Designing a nanobody against a Megasphaera WH2 domain-containing protein

This site on a WH2 domain-containing protein from Megasphaera mixes negatively charged glutamates with aromatic and other nonpolar side chains. A binder must cover the greasy surfaces while giving polar groups partners to replace the water they lose. Structures and outcomes here are all computed, with effects on binding predicted from modelled interfaces rather than measured.

Target sequence: MSYRTVLALNFDAERLRLLKHVSLISKAAVRAVTEEEKDETVGKLLGLSEDEIKEIAALAQESEEGVAIPEDAKPVTKEAIVLCGFDRSAAGELLEAIKRGKLKHVPLKAMLTPNNISWTLRTVLYELNEEHEQFKKMGSK

Starting nanobody: QVQLQESGGGLVQAGGSLRLSCAASGNVFRFGVNGWYRQAPGKEREFVAAIGQLGNTLYADSVKGRFTISRDNAKNTVYLQMNSLKPEDTAVYYCASGNNRYWGQGTQVTVSS

Modelled complex:
Amino acid sequence: MSYRTVLALNFDAERLRLLKHVSLISKAAVRAVTEEEKDETVGKLLGLSEDEIKEIAALAQESEEGVAIPEDAKPVTKEAIVLCGFDRSAAGELLEAIKRGKLKHVPLKAMLTPNNISWTLRTVLYELNEEHEQFKKMGSK
Amino acid sequence: QVQLQESGGGLVQAGGSLRLSCAASGNVFRFGVNGWYRQAPGKEREFVAAIGQLGNTLYADSVKGRFTISRDNAKNTVYLQMNSLKPEDTAVYYCASGNNRYWGQGTQVTVSS
Repeated sequence: MSYRTVLALNFDAERLRLLKHVSLISKAAVRAVTEEEKDETVGKLLGLSEDEIKEIAALAQESEEGVAIPEDAKPVTKEAIVLCGFDRSAAGELLEAIKRGKLKHVPLKAMLTPNNISWTLRTVLYELNEEHEQFKKMGSK
Repeated sequence: QVQLQESGGGLVQAGGSLRLSCAASGNVFRFGVNGWYRQAPGKEREFVAAIGQLGNTLYADSVKGRFTISRDNAKNTVYLQMNSLKPEDTAVYYCASGNNRYWGQGTQVTVSS
């Protein structure tokens, strides 16, 4: 599939404008995710039916239940993007363009996969933030 | 249920190389950091290297430039290439996955002078 979408979470209007501009290098559409839409699955935001989502999720090599979000987890407010329809080379080009351009840094980044297409965006945010925090801990020893 | 198995350890002379592998059952490469730790006798376990979902890496200062972490998602395996080994690298090396939720049993690396 050559069609590309960048799901954008927690971007303000100016940062979203910058993301839309830089995403032109990848011919990617930018889809801003509202707070309410964070409770929808990645697949639904991409316009897929429940049956289509199930078919793609079945491509995961091994089925595991996702990690439940703890009741006391703080909401994740960091900017995040989910790259849909990107291969590794295209993702690398976009991420480098973000770094060199006016955006400079987007802390949370993911690729769409068979494993996460059926996850809610809120779950995706939670897991990305957990990875981010683990790297900070490893860097501080 | 994720299970991790390290392999590739052994005895090597100083200056030599080893490649450790960590094979997983299950989808170990969900969102999460995958990494290597080591524990020498009488010391606490210490961080060696980590790789994130997008291929970003981090290394302990003591191994930078000598060790390289990599991942092969098709084989569901994480590697640690260890070059220019020193006696100080002697330890049991552990694979960790899922933001340190899952651990292997370890593989011994012994570097003789």

Numbering is sequential along each chain, not by an antibody scheme. Initially, the binder's CDR1 loop reaches target W119, CDR2 lies against target M111, F135 and M138, and CDR3 meets target E127, E130 and Q134. Each candidate is made from the best design so far and compared with it. All substitutions are in the binder.

Problem: Is the G98H candidate predicted to be a stronger or weaker binder than the starting design?

Solution: Stronger, by prediction. In CDR3, G98 has no lasting contact with the target, whereas histidine rests against target E127 and hydrogen-bonds to it. Supplying a partner for that carboxylate plausibly explains the gain. G98H is carried forward.

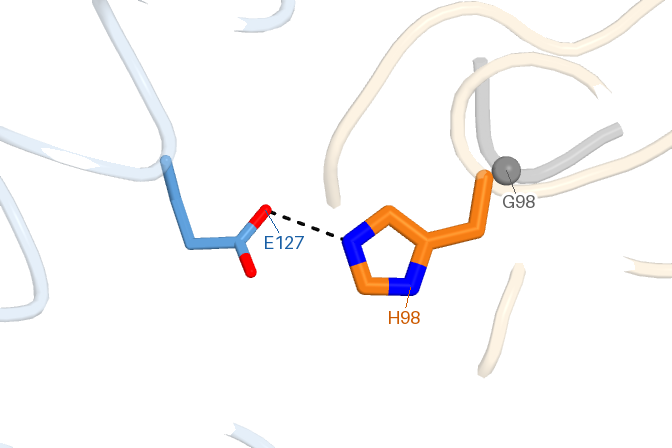
G98H beside target E127, with the old side chain gray, the new one orange and target residues blue. Only one of the repeated predictions is pictured each time, with dashes for its possible hydrogen bonds; the discussion ignores those that don't recur across predictions.

Problem: Where does G32A+A50P land relative to the best design so far?

Solution: Far below it in predicted binding. G32 in CDR1 grazes target E131, and A50 in CDR2 lies against target F135 and M138. The candidate yields no reliable model of the complex, and this pairing cannot show which substitution is responsible.

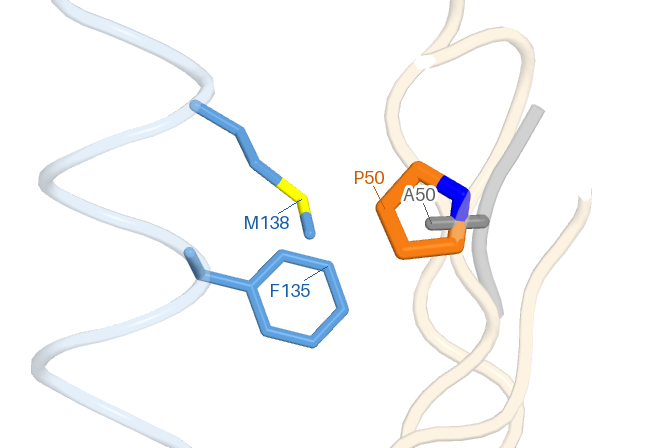
A50P with target F135 and M138.

Problem: What would you expect from G32A alone?

Solution: Expect much weaker binding. Adding just a methyl group near target E131 leaves the binder without a dependable placement, even without A50P. Position 32 may lack room, or may need a backbone shape that glycine adopts most easily.

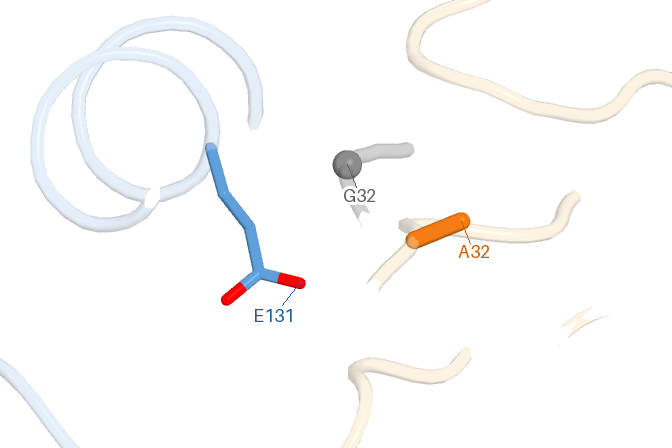
G32A with target E131.

Problem: Is R30S predicted to be affinity-enhancing, affinity-reducing or affinity-neutral?

Solution: Affinity-enhancing, in the model. R30 in CDR1 hydrogen-bonds to target N115, while serine only brushes N115 and E64. However, binder N27 now bonds to N115, and binder L54 gains contact with target A110. A shorter side chain may let the loop settle better. R30S is kept.

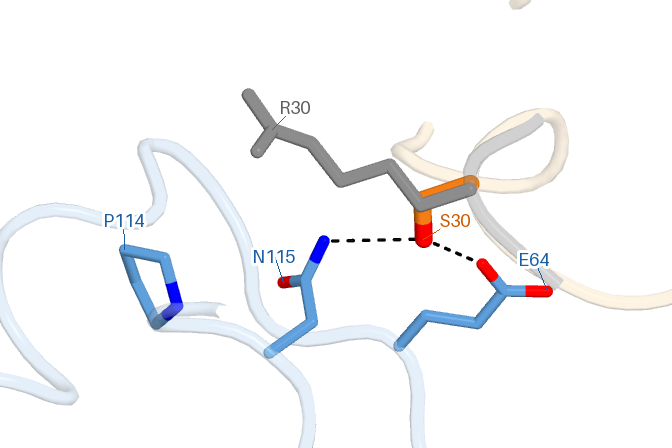
R30S with target E64, P114 and N115.

Problem: Should V33W give a stronger or weaker binder?

Solution: Much weaker, by prediction. V33 in CDR1 sits against target E131, Q134, F135 and M138. Tryptophan keeps these contacts and hydrogen-bonds to the E131 backbone, but binder Q53 loses its bond to E131, N27 its bond to target N115, and A50 its contact with F135. The large ring probably displaces its neighbours.

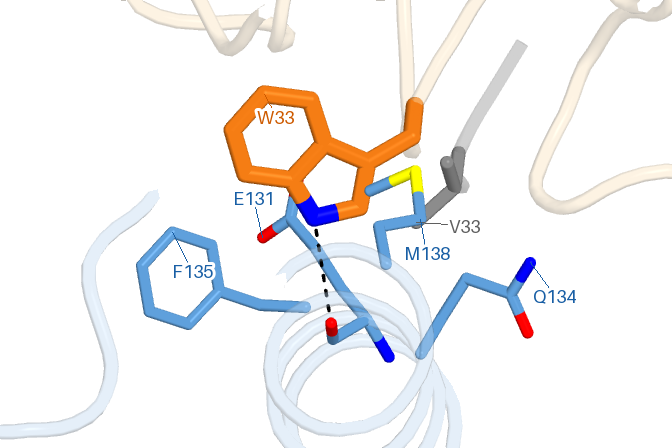
V33W with target E131, Q134, F135 and M138.

Problem: Where does F29G land against the best design so far?

Solution: Far below it in predicted binding, with no trustworthy pose. F29 in CDR1 hardly reaches target E64, so direct contacts do not explain this. The ring may support the loop from within.

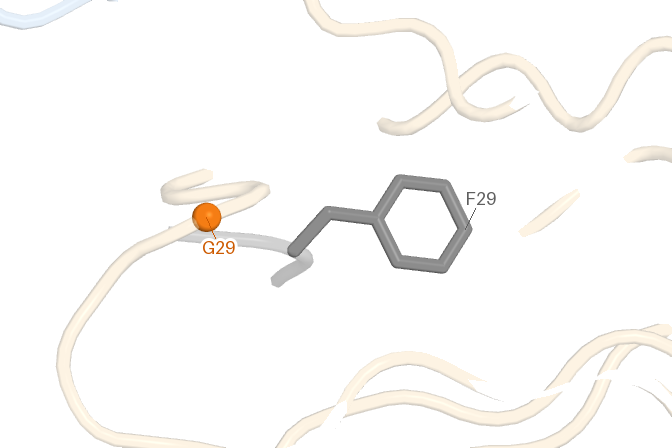
F29G, with no target residue close enough to be drawn.

Problem: What would you expect if G52S were applied?

Solution: Expect much weaker binding. G52 in CDR2 skims target E131 and F135. Serine presses against F135, and binder L58 gains contact with target G139, so added contact is no guarantee of improvement. A polar side chain may be poorly accommodated beside this aromatic ring.

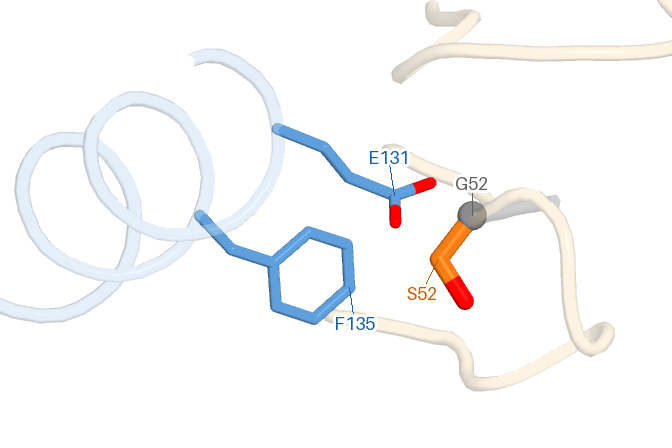
G52S with target E131 and F135.

Problem: How would you categorise the predicted effect of I51V+L54F on affinity?

Solution: Strongly affinity-reducing, as modelled. In CDR2, either residue at 51 only grazes target F135. F54 keeps leucine's contacts with target K109, A110 and M111 and adds L95. However, binder N27 loses its bond to target N115, A50 loses contact with F135, and binder R71 approaches the similarly positive target R88. The binder may have shifted, but neither substitution can be singled out.

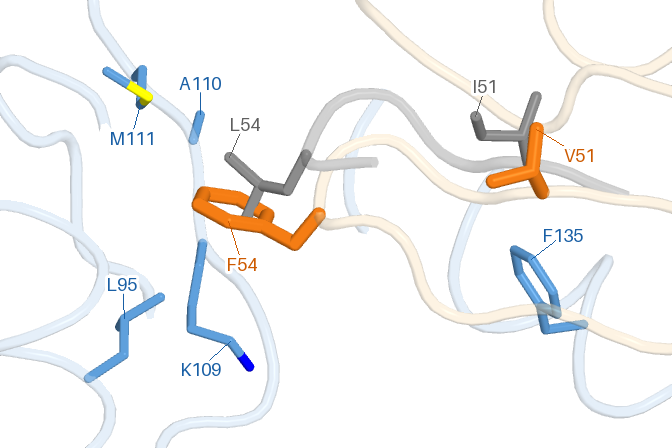
I51V+L54F with target L95, K109, A110, M111 and F135.

Problem: Is G32R+N100T expected to bind more strongly or more weakly?

Solution: Much more weakly, by prediction. G32 lightly touches target E131, and N100 in CDR3 lightly touches target Q134. Arginine might seem suited to a glutamate, yet no convincing complex emerges. This fits the G32A result, although N100T could contribute.

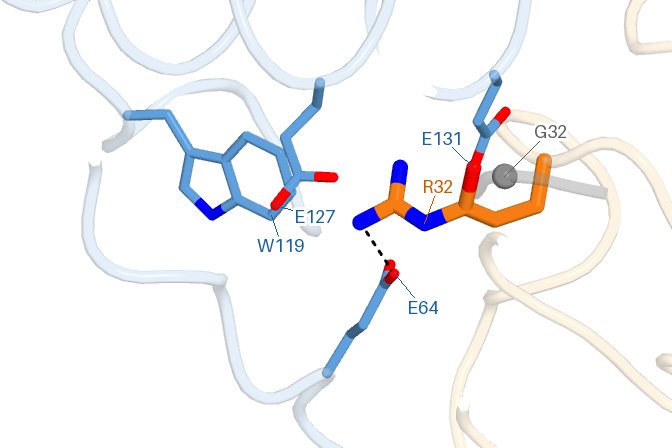
G32R with target E64, W119, E127 and E131.

Problem: Where does H98K fall relative to the best design so far?

Solution: Below it in predicted binding. H98 at this stage hydrogen-bonds to target E64 and E127 and leans against E64. Lysine forms a salt bridge with E64 but gives up E127. The ring's ability to reach both glutamates seems worth more than a full positive charge.

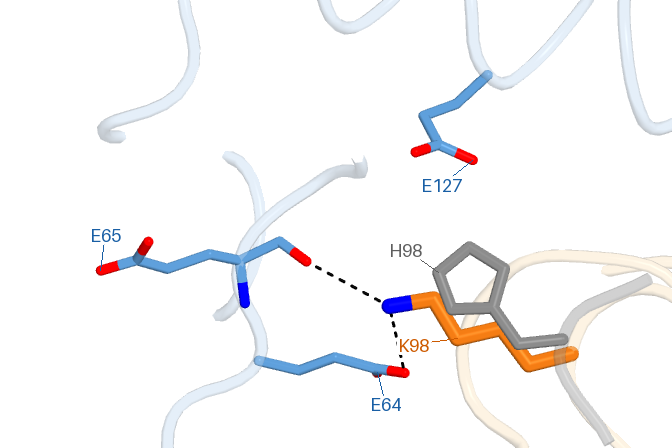
H98K with target E64, E65 and E127.

Problem: What would you expect from A50G+R101K?

Solution: Expect stronger binding, probably. In CDR3, R101 lies against target V67, whereas K101 forms a salt bridge with target E65. G50 gives up most of alanine's contact with target F135 and M138. Binder N27 gains a bond to the backbone of target Q61 and binder F31 meets V67, although Q53 loses a bond to the backbone of target K109. The credit cannot be divided between the substitutions, and both are carried forward.

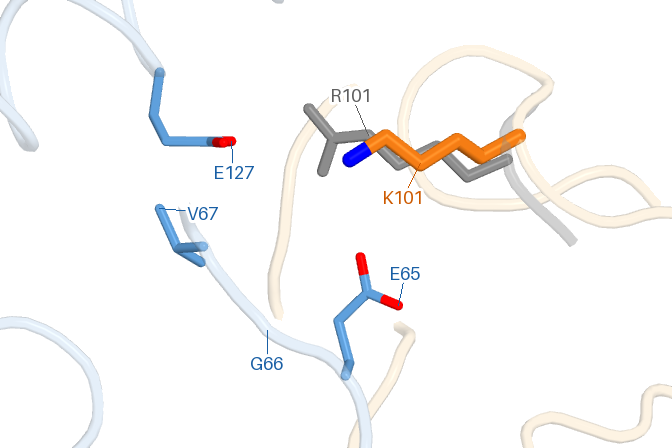
R101K with target E65, G66, V67 and E127.

Problem: Is G52N predicted to enhance affinity, reduce it or leave it unchanged?

Solution: The prediction is a large reduction. Asparagine pushes against target E131 and F135, which glycine only skims. Binder Q53 gains contacts with target K109 and A110, but N27 lets go of target Q61 and F31 of target V67. Together with G52S, this suggests that a side chain here disturbs the fit.

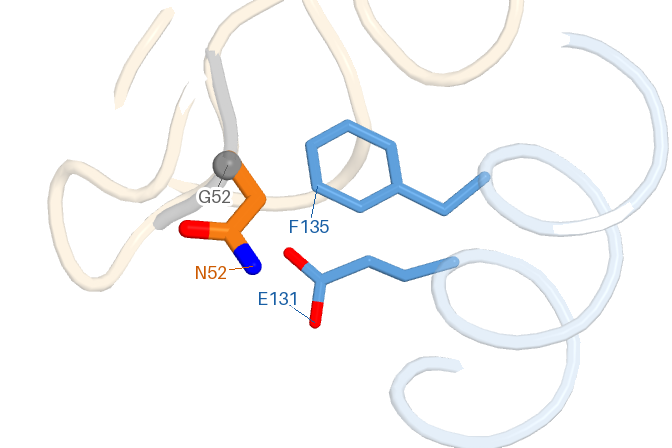
G52N with target E131 and F135.

Problem: Should G32D make a stronger or weaker binder?

Solution: Much weaker, by prediction, with no reliable placement. G32 lies at the edge of target E127 and E131. These could repel aspartate, but neutral alanine also fares badly, so space or backbone shape is the likelier constraint.

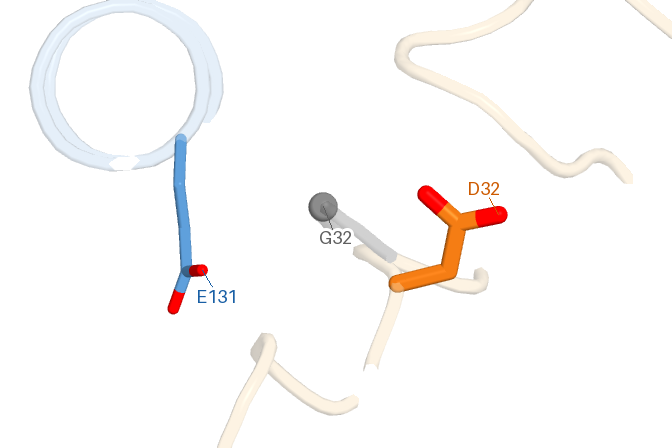
G32D, laid onto the earlier design's pose, with target E131.

Problem: Where does F31S land against the best design so far?

Solution: Far below it in predicted binding. F31 in CDR1 nestles against target V67, N115 and W119, while serine scarcely reaches W119 and E127. Binder N100 also loses a hydrogen bond to target Q134. A small polar group probably cannot replace the ring's cover of this largely nonpolar patch.

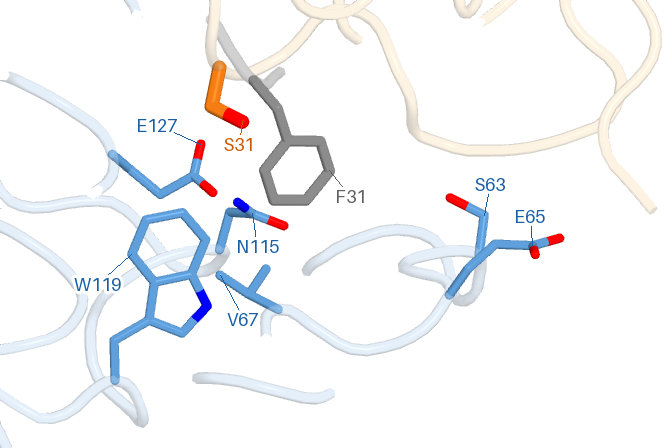
F31S with target S63, E65, V67, N115, W119 and E127.

Problem: What would you expect if N27H were applied?

Solution: Expect weaker binding, likely. N27 in CDR1 hydrogen-bonds to target N115 and the Q61 backbone, whereas histidine only brushes target E62 and E64. Binder G26 and V28 gain contacts with E62, but F31 loses target V67 and N76 loses Q61. The compact amide appears better shaped to link these target loops.

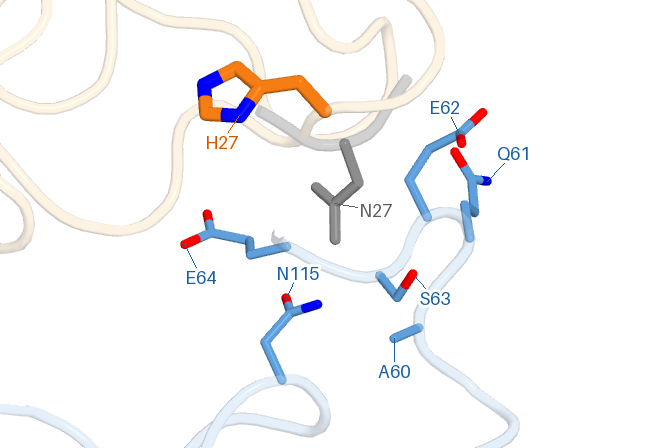
N27H with target A60, Q61, E62, S63, E64 and N115.

Problem: How would you categorise the predicted effect of G32S on affinity?

Solution: Strongly affinity-reducing, as modelled. Replacing the glycine beside target E127 and E131 again leaves no credible pose. Small, large, neutral and charged replacements all share this result, suggesting a need for glycine itself.

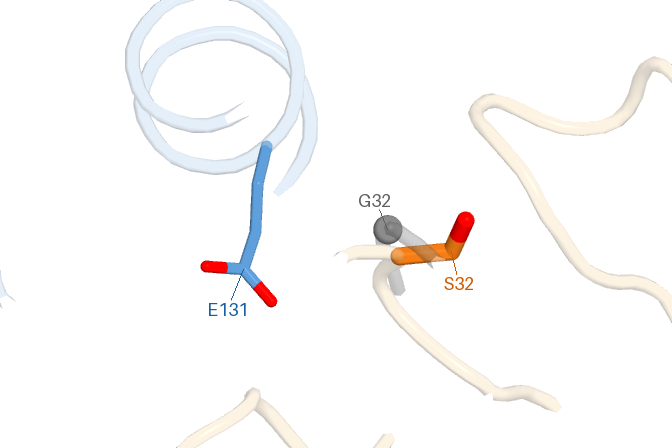
G32S with target E131.

Problem: Is S30K expected to give a stronger or weaker binder?

Solution: Much weaker, by prediction. In the best design so far, S30 hydrogen-bonds to target N115, while lysine merely rests against it. Binder N76 and Y102 also lose their bonds to target Q61 and E65. As with arginine, a long positive side chain seems to fit here less well than serine.

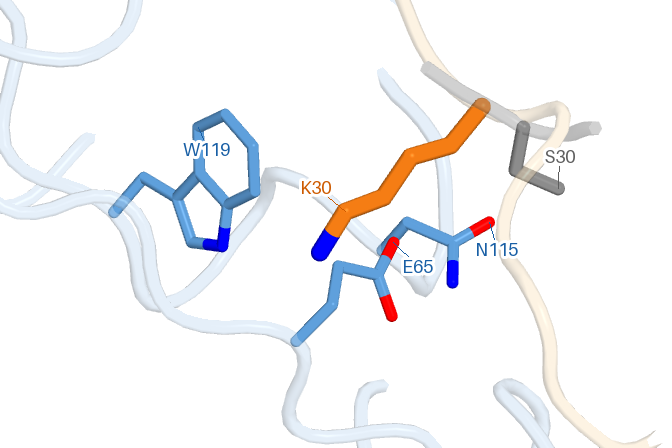
S30K with target E65, N115 and W119.

The best design overall is R30S+A50G+G98H+R101K. It has a confidently modelled interface and is predicted to bind far better than the starting design.

Final sequence: QVQLQESGGGLVQAGGSLRLSCAASGNVFSFGVNGWYRQAPGKEREFVAGIGQLGNTLYADSVKGRFTISRDNAKNTVYLQMNSLKPEDTAVYYCASHNNKYWGQGTQVTVSS

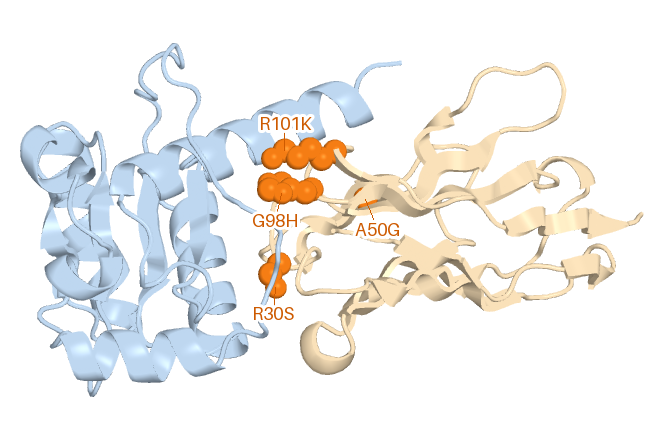
The whole final complex, with the target pale blue, the binder pale orange and side chains that differ from the start as orange spheres.

The predictions favor a nonpolar centre fitted closely to the target. Binder F31 supplies an aromatic ring against target V67 and W119, and the compact V33 meets the helix bearing target F135 and M138. Binder Y37, F47 and L58 help cover that helix, and L54 lies against target K109, A110 and M111, although none of these is varied on its own.

Around this centre, the predictions favor well-placed polar groups: histidine at binder position 98 for target E127, asparagine at 27 for target Q61 and N115, and serine at 30 for N115. Lysine at 101 pairs with target E65, though its benefit is seen only together with glycine at 50.

They also favor keeping the binder's glycines at 32 and 52 and its phenylalanine at 29, despite their slight contact with the target. The changes to avoid are tryptophan at 33, loss of the ring at 31, and long positive side chains at 30 or lysine at 98, however attractive the target's acidic surface makes them look.